# Fitting a nanobody to an Oribacterium glutaredoxin

How does a binder cover greasy side chains when charges and exposed backbone lie right beside them? Burying hydrocarbon usually pays, but a polar group that loses its water needs a new partner. That is the problem at this site on a glutaredoxin from an unclassified Oribacterium, where loops, strands and a helix meet.

The target sequence is: MNPEPKLLTTFNCPKCKLVKKELVSRGIAFIECPSDKKSGIDLVVKYRVMTAPALFIPEAEDDYRYITDFQEIMDWIHEQQ

The binder is a nanobody (VHH), which starts as: QVQLQESGGGLVQPGGSLRLSCAASGFTFSHYGMSWVRQAPGEGREWVSDIFWEGLVTFYADSVKGRFTIARDNVKNTLYLLMDSLKSDDTAVYYCARPDERTNRGSTEGGDHWGQGTQVTVSS

Predicted complex (target, then binder):
Amino acid sequence: MNPEPKLLTTFNCPKCKLVKKELVSRGIAFIECPSDKKSGIDLVVKYRVMTAPALFIPEAEDDYRYITDFQEIMDWIHEQQ
Amino acid sequence: QVQLQESGGGLVQPGGSLRLSCAASGFTFSHYGMSWVRQAPGEGREWVSDIFWEGLVTFYADSVKGRFTIARDNVKNTLYLLMDSLKSDDTAVYYCARPDERTNRGSTEGGDHWGQGTQVTVSS
């Protein structure tokens, strides 16, 4: 089974809320990784991501590519079926 | 509009200390990791340190590790660099930098979100 996408989020983040809403409305399963929890901290440390939201897309076992640009995140979501 | 303003530089003797500040405005400071970079005369820009937006995760260049401390105050929208045990090799203009969202580029190749810099000169 392919791993699910991960979404790095933070507090008081309108763009994070929009991304989550769009993922849910499109029926795309994902794992939310808040930046103040181990799951989010691990992503930040591993990938050196410096903004939120960031969408992590599986490429191999335990490896992800990521998108940090809001419009590119939304474009990716809209391209899924 | 993104604005970053560094201050706190100056002339110090080797072994001395300085605290740099960077006042940020025009963006939601608490949503961005921040960096310090420096540039010595005739050199390219050198990454010094990163701090992530919640202040829990920090990284340092090997050349400054153990001597410099990065910190942030998300209430005051201010980034700090506490510099101890300064050496002549630390002489440079120091800039604070915000990453480019589109590329998440590192501190040495950041986008147009850099301050004017503050001069640190370490000489006997």

Numbering runs sequentially along each chain, with no antibody scheme applied. Every structure and outcome here is computed, and none has been checked by experiment.

In the starting model, the binder's CDR1 loop lays His31 against target Thr10 and Cys13. In CDR2, Trp53 nestles among target residues including Val44 and Met50, while binder Asp50 forms a salt bridge with target Arg48. CDR3 reaches toward target Tyr66, Thr68 and Asp69.

Each candidate carries one swap and is compared with the reference, meaning the best design so far.

## T103S

Up, down or flat: where does binding go after T103S? Down, in the prediction. Thr103 in CDR3 only grazes target Thr68, yet with serine the binder cannot be placed reliably. So faint a contact does not explain the loss, though threonine's branching may help shape the loop. The starting design remains the reference.

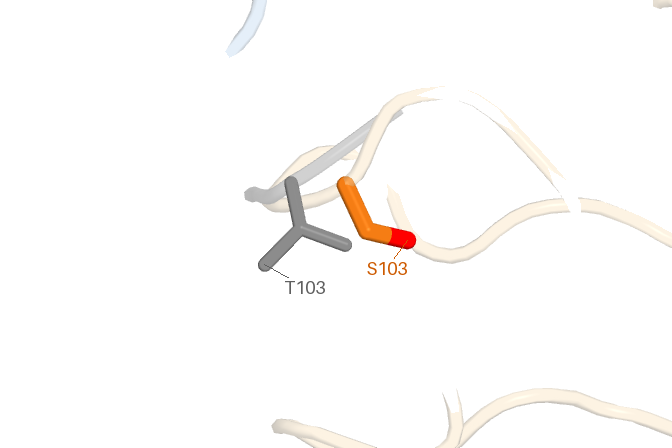
T103S is laid onto the earlier design's pose, with the old side chain gray and the new one orange; target residues, blue in these close-ups, are here too distant to draw. Throughout, dashed lines are the polar contacts of just the one model drawn; only those that persist from model to model count as bonds in the text.

## Y32I

Does the Y32I candidate send binding up, send it down or leave it flat? Predicted binding is about flat. Tyr32 in CDR1 rests on target Thr51, and isoleucine does likewise, suggesting that this contact needs no aromatic ring. Binder Glu101 gains packing on target Thr51, while binder Trp53 loses touch with target Leu8. The swap is not kept.

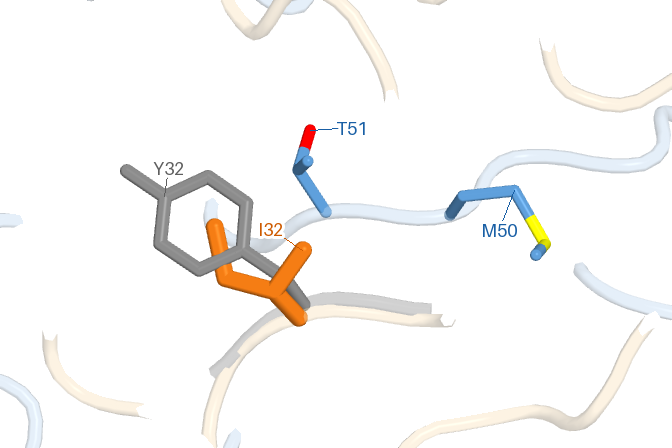
Y32I is shown beside target Met50 and Thr51.

## E101R

Is E101R a gain-of-affinity swap? Yes, predicted affinity improves greatly. Glu101 in CDR3 forms a salt bridge with target Lys15. Arginine gives that up, packs against target Met50 and hydrogen-bonds to the backbone of target Arg48, despite the nearby like charge. Its own backbone keeps a bond to target Thr68.

The neighbours adjust too. Binder Arg102 and Thr103 gain bonds to the backbone of target Thr68 and Tyr66, respectively, while binder Asn104 lets go of target Arg48, Val49 and Met50. The benefit probably comes from both arginine's long reach and the resettled loop. This candidate becomes the reference.

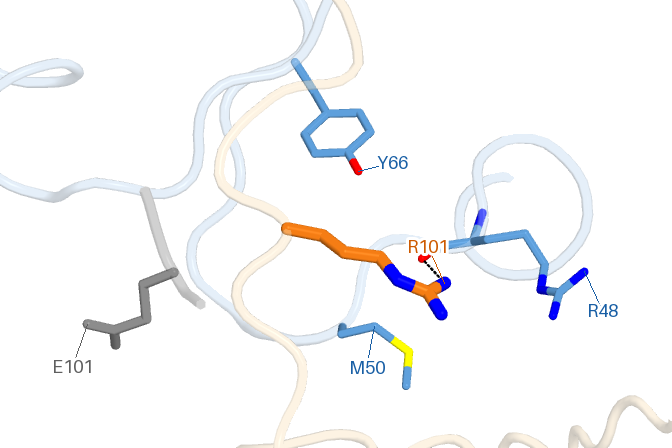
E101R is shown with the old binder laid onto the new pose, near target Arg48, Met50 and Tyr66.

## P99I

Does P99I favour binding or disfavour it? The prediction strongly disfavours it. Pro99 in CDR3 leans on target Met50, and the isoleucine candidate finds no dependable pose. Both side chains are nonpolar, so what goes missing may be the backbone restraint of proline's ring. Proline stays.

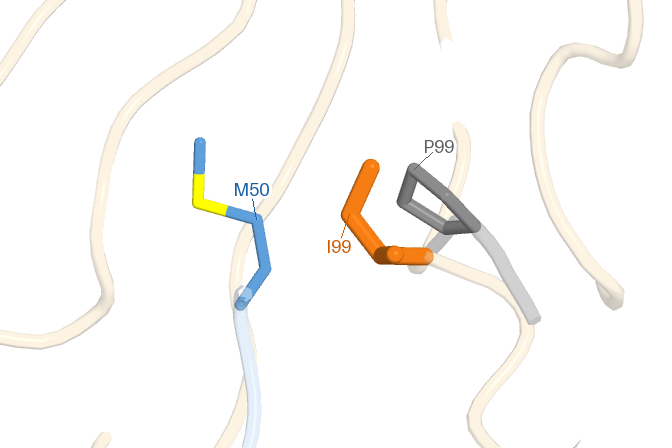
P99I is shown next to target Met50.

## N104F

Is binding up, down or flat after N104F? Far down, as modelled. In the reference, Asn104 of CDR3 hydrogen-bonds to the backbone of target Tyr64 and Tyr66 and lies against target Arg65 and Tyr66. With phenylalanine, the binder's placement is uncertain. A hydrocarbon ring cannot supply those hydrogen bonds, which may account for the loss.

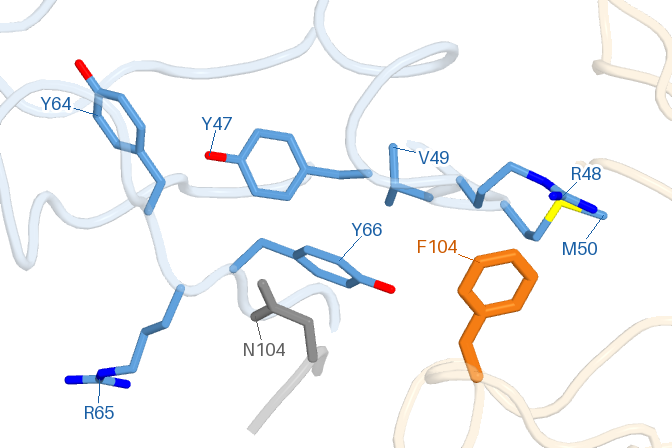
N104F is laid onto the earlier pose, among target Tyr47, Arg48, Val49, Met50, Tyr64, Arg65 and Tyr66.

## N104Y

Which way, if any, does the N104Y candidate move binding? Sharply down, by computation. Tyrosine also fails to yield a trustworthy pose. It can form hydrogen bonds, but its hydroxyl sits at the far end of a large ring, probably out of position for the target backbone that asparagine reaches.

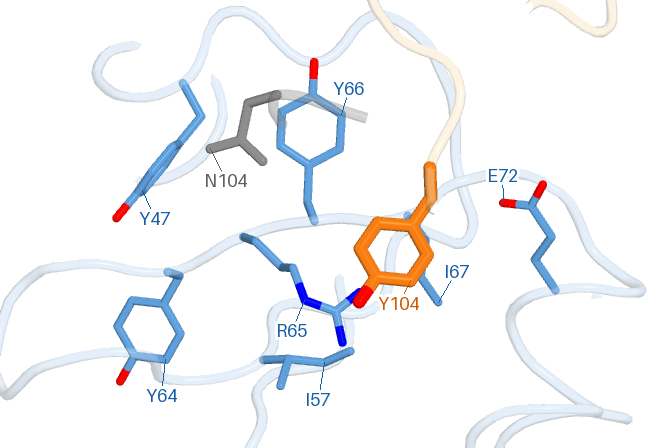
N104Y is laid onto the earlier pose, with target residues including Tyr47, Tyr64, Arg65 and Tyr66.

## R105G

Does R105G bring a gain in affinity? No, predicted affinity falls a long way. Arg105 in CDR3 forms salt bridges with target Glu59 and Asp63 and packs against target Arg65. Glycine holds no lasting contact with the target. Losing the charge pairing and the packing is the likely cost, perhaps along with a floppier loop.

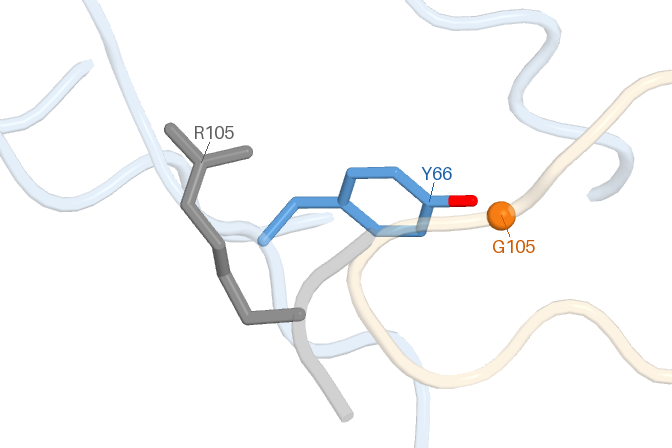
R105G is shown with the old binder laid onto the new pose, near target Tyr66.

## N104M

Is binding favoured or disfavoured by N104M? Heavily disfavoured, the model suggests. Methionine is flexible and has no ring, yet it too leaves the complex without a reliable arrangement. Ring shape alone therefore seems not to be the trouble at this CDR3 position. Asparagine's short amide, bonded to the target strand, looks hard to replace.

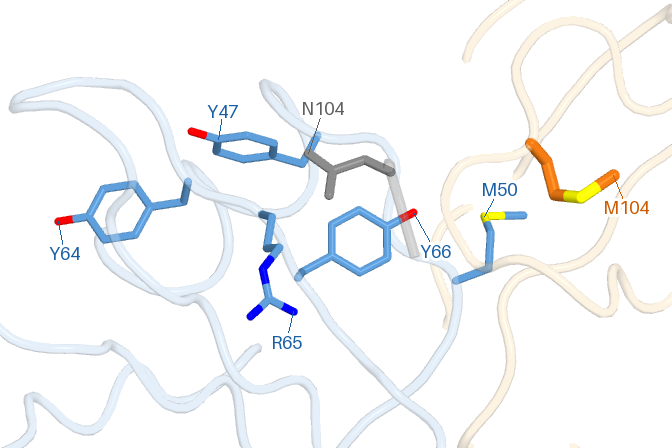
N104M is laid onto the earlier pose, beside target Tyr47, Met50, Tyr64, Arg65 and Tyr66.

## W53H

Up, down or flat: what follows W53H? Predicted binding goes far down. Trp53 in CDR2 contacts target Leu8, Ser35, Val44, Met50, Thr51 and Ala52, and hydrogen-bonds to target Thr10 and Ser35. The histidine candidate cannot be positioned with confidence. Its smaller, more polar ring probably leaves much of this largely nonpolar patch uncovered.

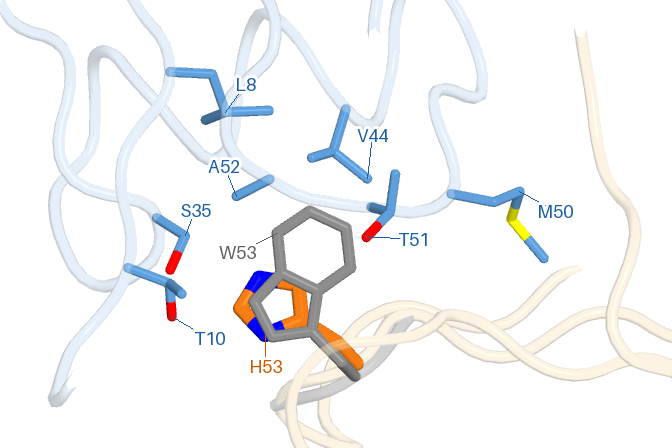
W53H is laid onto the earlier pose, among target Leu8, Thr10, Ser35, Val44, Met50, Thr51 and Ala52.

## T103F

How does the T103F candidate affect binding: up, down or flat? Down by a wide margin, as computed. Thr103 in CDR3 now hydrogen-bonds to the backbone of target Tyr66, and phenylalanine gives no convincing pose. It lacks the hydroxyl and adds bulk. Since serine also fares worse, albeit in the starting design, threonine's compact, branched shape may matter alongside its hydroxyl.

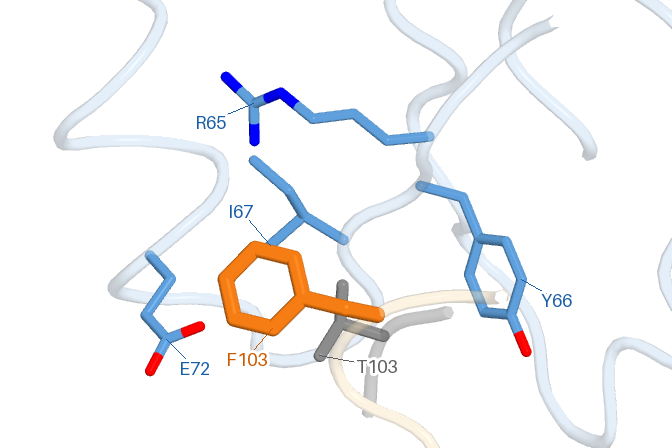
T103F is shown with target Arg65, Tyr66, Ile67 and Glu72.

## R105D

Is R105D an affinity-raising swap? No, it greatly reduces modelled affinity. Where the CDR3 arginine pairs with target Glu59 and Asp63, aspartate makes no consistent contact. It is short and negatively charged, so it probably cannot reach the target and is repelled by those acids.

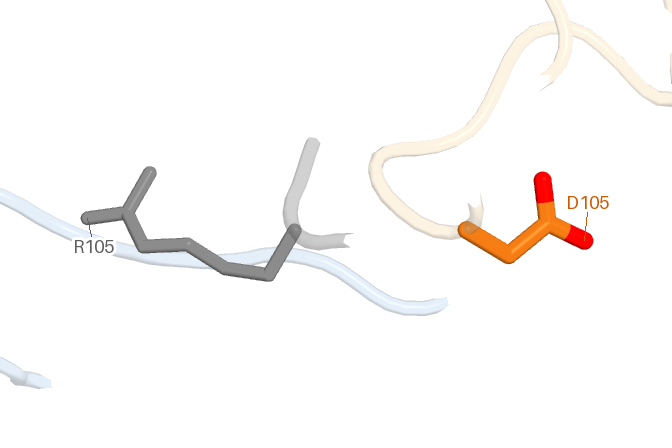
R105D is shown with the old binder laid onto the new pose and no target residue near enough to draw.

## R105Q

Does R105Q work for binding or against it? Against it, in the prediction. Glutamine preserves the packing on target Arg65 but loses the salt bridges to target Glu59 and Asp63. The loss is plain, though milder than with glycine or aspartate, suggesting that length and positive charge each contribute.

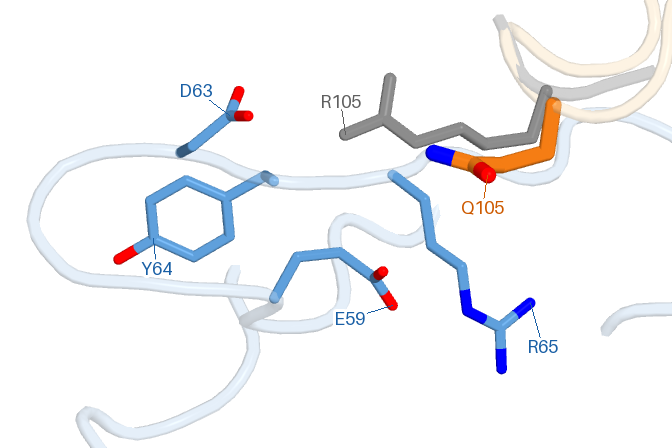
R105Q is shown with target Glu59, Asp63, Tyr64 and Arg65.

## R101P

After R101P, is binding up, down or flat? It is computed to be far down. Proline at this CDR3 position touches target Thr51, keeps the backbone bond to target Thr68 and adds another to target Asp69, while binder Asn104 gains a bond to target Tyr66.

However, arginine's contacts with target Arg48 and Met50 vanish. So do the hydrogen bonds from binder His31, Arg102 and Thr103 to target Thr51, Thr68 and Tyr66, respectively. These are also absent with glutamate, so arginine appears to support a wider network. The reference still carries only E101R.

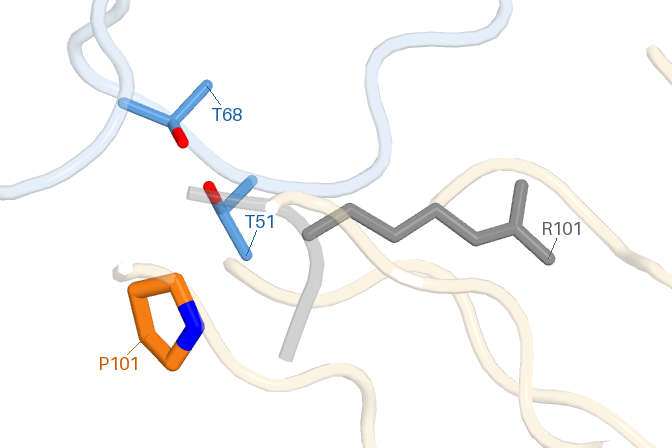
R101P is shown with the old binder laid onto the new pose, beside target Thr51 and Thr68.

## F52S

Does binding rise, fall or stay flat in the F52S candidate? It is predicted to rise. In the reference, Phe52 of CDR2 sits against target Val44, which serine scarcely brushes. Meanwhile, binder Leu56 gains packing on target Asp36 and Ile41. Removing the ring may let that part of the loop settle closer. E101R+F52S becomes the reference.

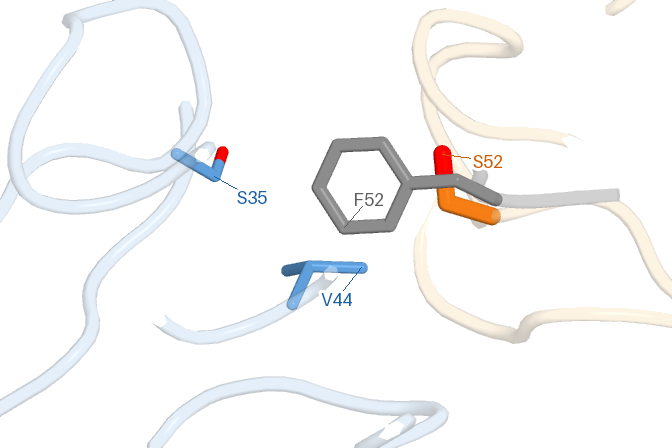
F52S is shown near target Ser35 and Val44.

## N104W

Is affinity gained with N104W? No, the expected affinity drops steeply. Asn104 in CDR3 still bonds to the backbone of target Tyr64 and Tyr66, and tryptophan leaves the binder with no well-defined placement. As with phenylalanine, tyrosine and methionine, a larger, greasier side chain seems ill suited to this strand.

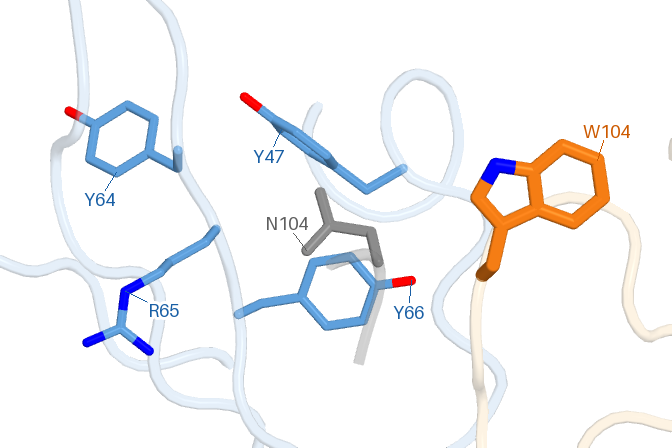
N104W is shown with target Tyr47, Tyr64, Arg65 and Tyr66.

## R105G with Ser52 in place

Does R105G favour or disfavour binding in the current reference? It strongly disfavours predicted binding. Glycine again has no stable hold on the target, forfeiting arginine's contacts with target Glu59, Asp63 and Arg65. Elsewhere, binder His31 loses packing on target Cys13, binder Glu54 loses packing on target Ser35, and binder Arg101 loses its bond to target Arg48. Arg105 may thus steady the interface beyond CDR3, and it stays.

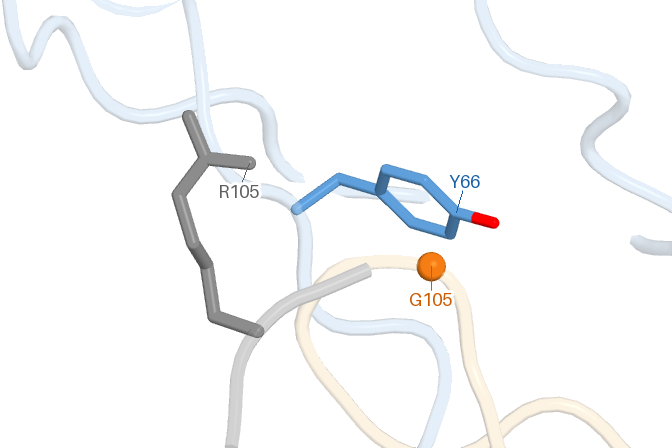
R105G is shown beside target Tyr66, with the old binder laid onto the new pose.

## E54L

Up, down or flat: where does E54L take binding? Up, according to the model. Glu54 in CDR2 hydrogen-bonds to target Thr10 and Ser35 and rests on the latter. Leucine gives up those bonds and packs against target Phe11, Ser35 and Asp36, while binder Trp53 gains contact with target Val49. Added nonpolar contact, and perhaps removing a negative charge near target Asp36, seems to outweigh the lost bonds. The swap is kept.

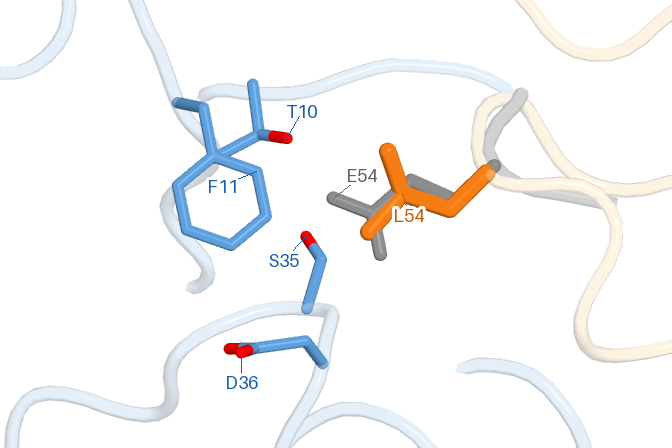
E54L is shown with target Thr10, Phe11, Ser35 and Asp36.

## What this target wants from a binder

The best design overall is F52S+E54L+E101R. It is predicted to bind far better than the starting nanobody, and its interface is modelled with confidence.

Its sequence is: QVQLQESGGGLVQPGGSLRLSCAASGFTFSHYGMSWVRQAPGEGREWVSDISWLGLVTFYADSVKGRFTIARDNVKNTLYLLMDSLKSDDTAVYYCARPDRRTNRGSTEGGDHWGQGTQVTVSS

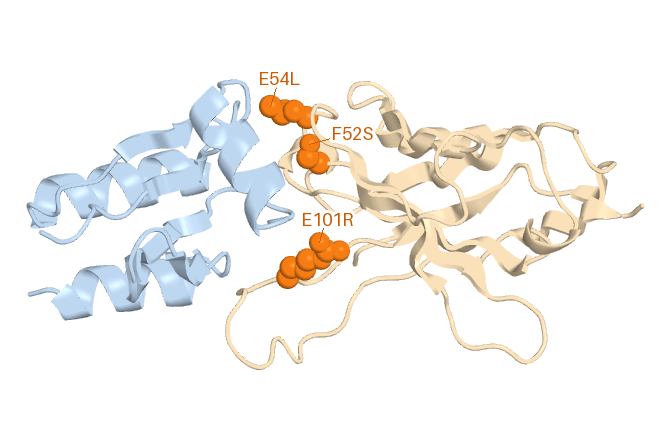
The whole final complex shows the target in pale blue and the binder in pale orange, with the side chains of F52S+E54L+E101R as orange spheres.

The predictions favour a core built around target Met50, with a large aromatic side chain at binder position 53, proline at 99 and arginine at 101. Binder His31, Gly33 and Asp50 add polar contacts, though no swap tests them. Beside the tryptophan, a small serine at 52 and a nonpolar leucine at 54 are preferred, while position 32 accepts either tyrosine or isoleucine in the starting design.

Along the target strand bearing Tyr64 and Tyr66, the predictions favour compact polar side chains that bond to backbone: threonine at binder position 103 and asparagine at 104. Target Glu59 and Asp63 call for a long, positive side chain at binder position 105.

The changes to avoid in the binder, on this computed evidence, are shrinking Trp53, loosening the backbone at Pro99, placing glutamate or proline at 101, trimming Thr103 to serine, putting bulky hydrophobic groups at 103 or 104, and removing or reversing the charge at 105.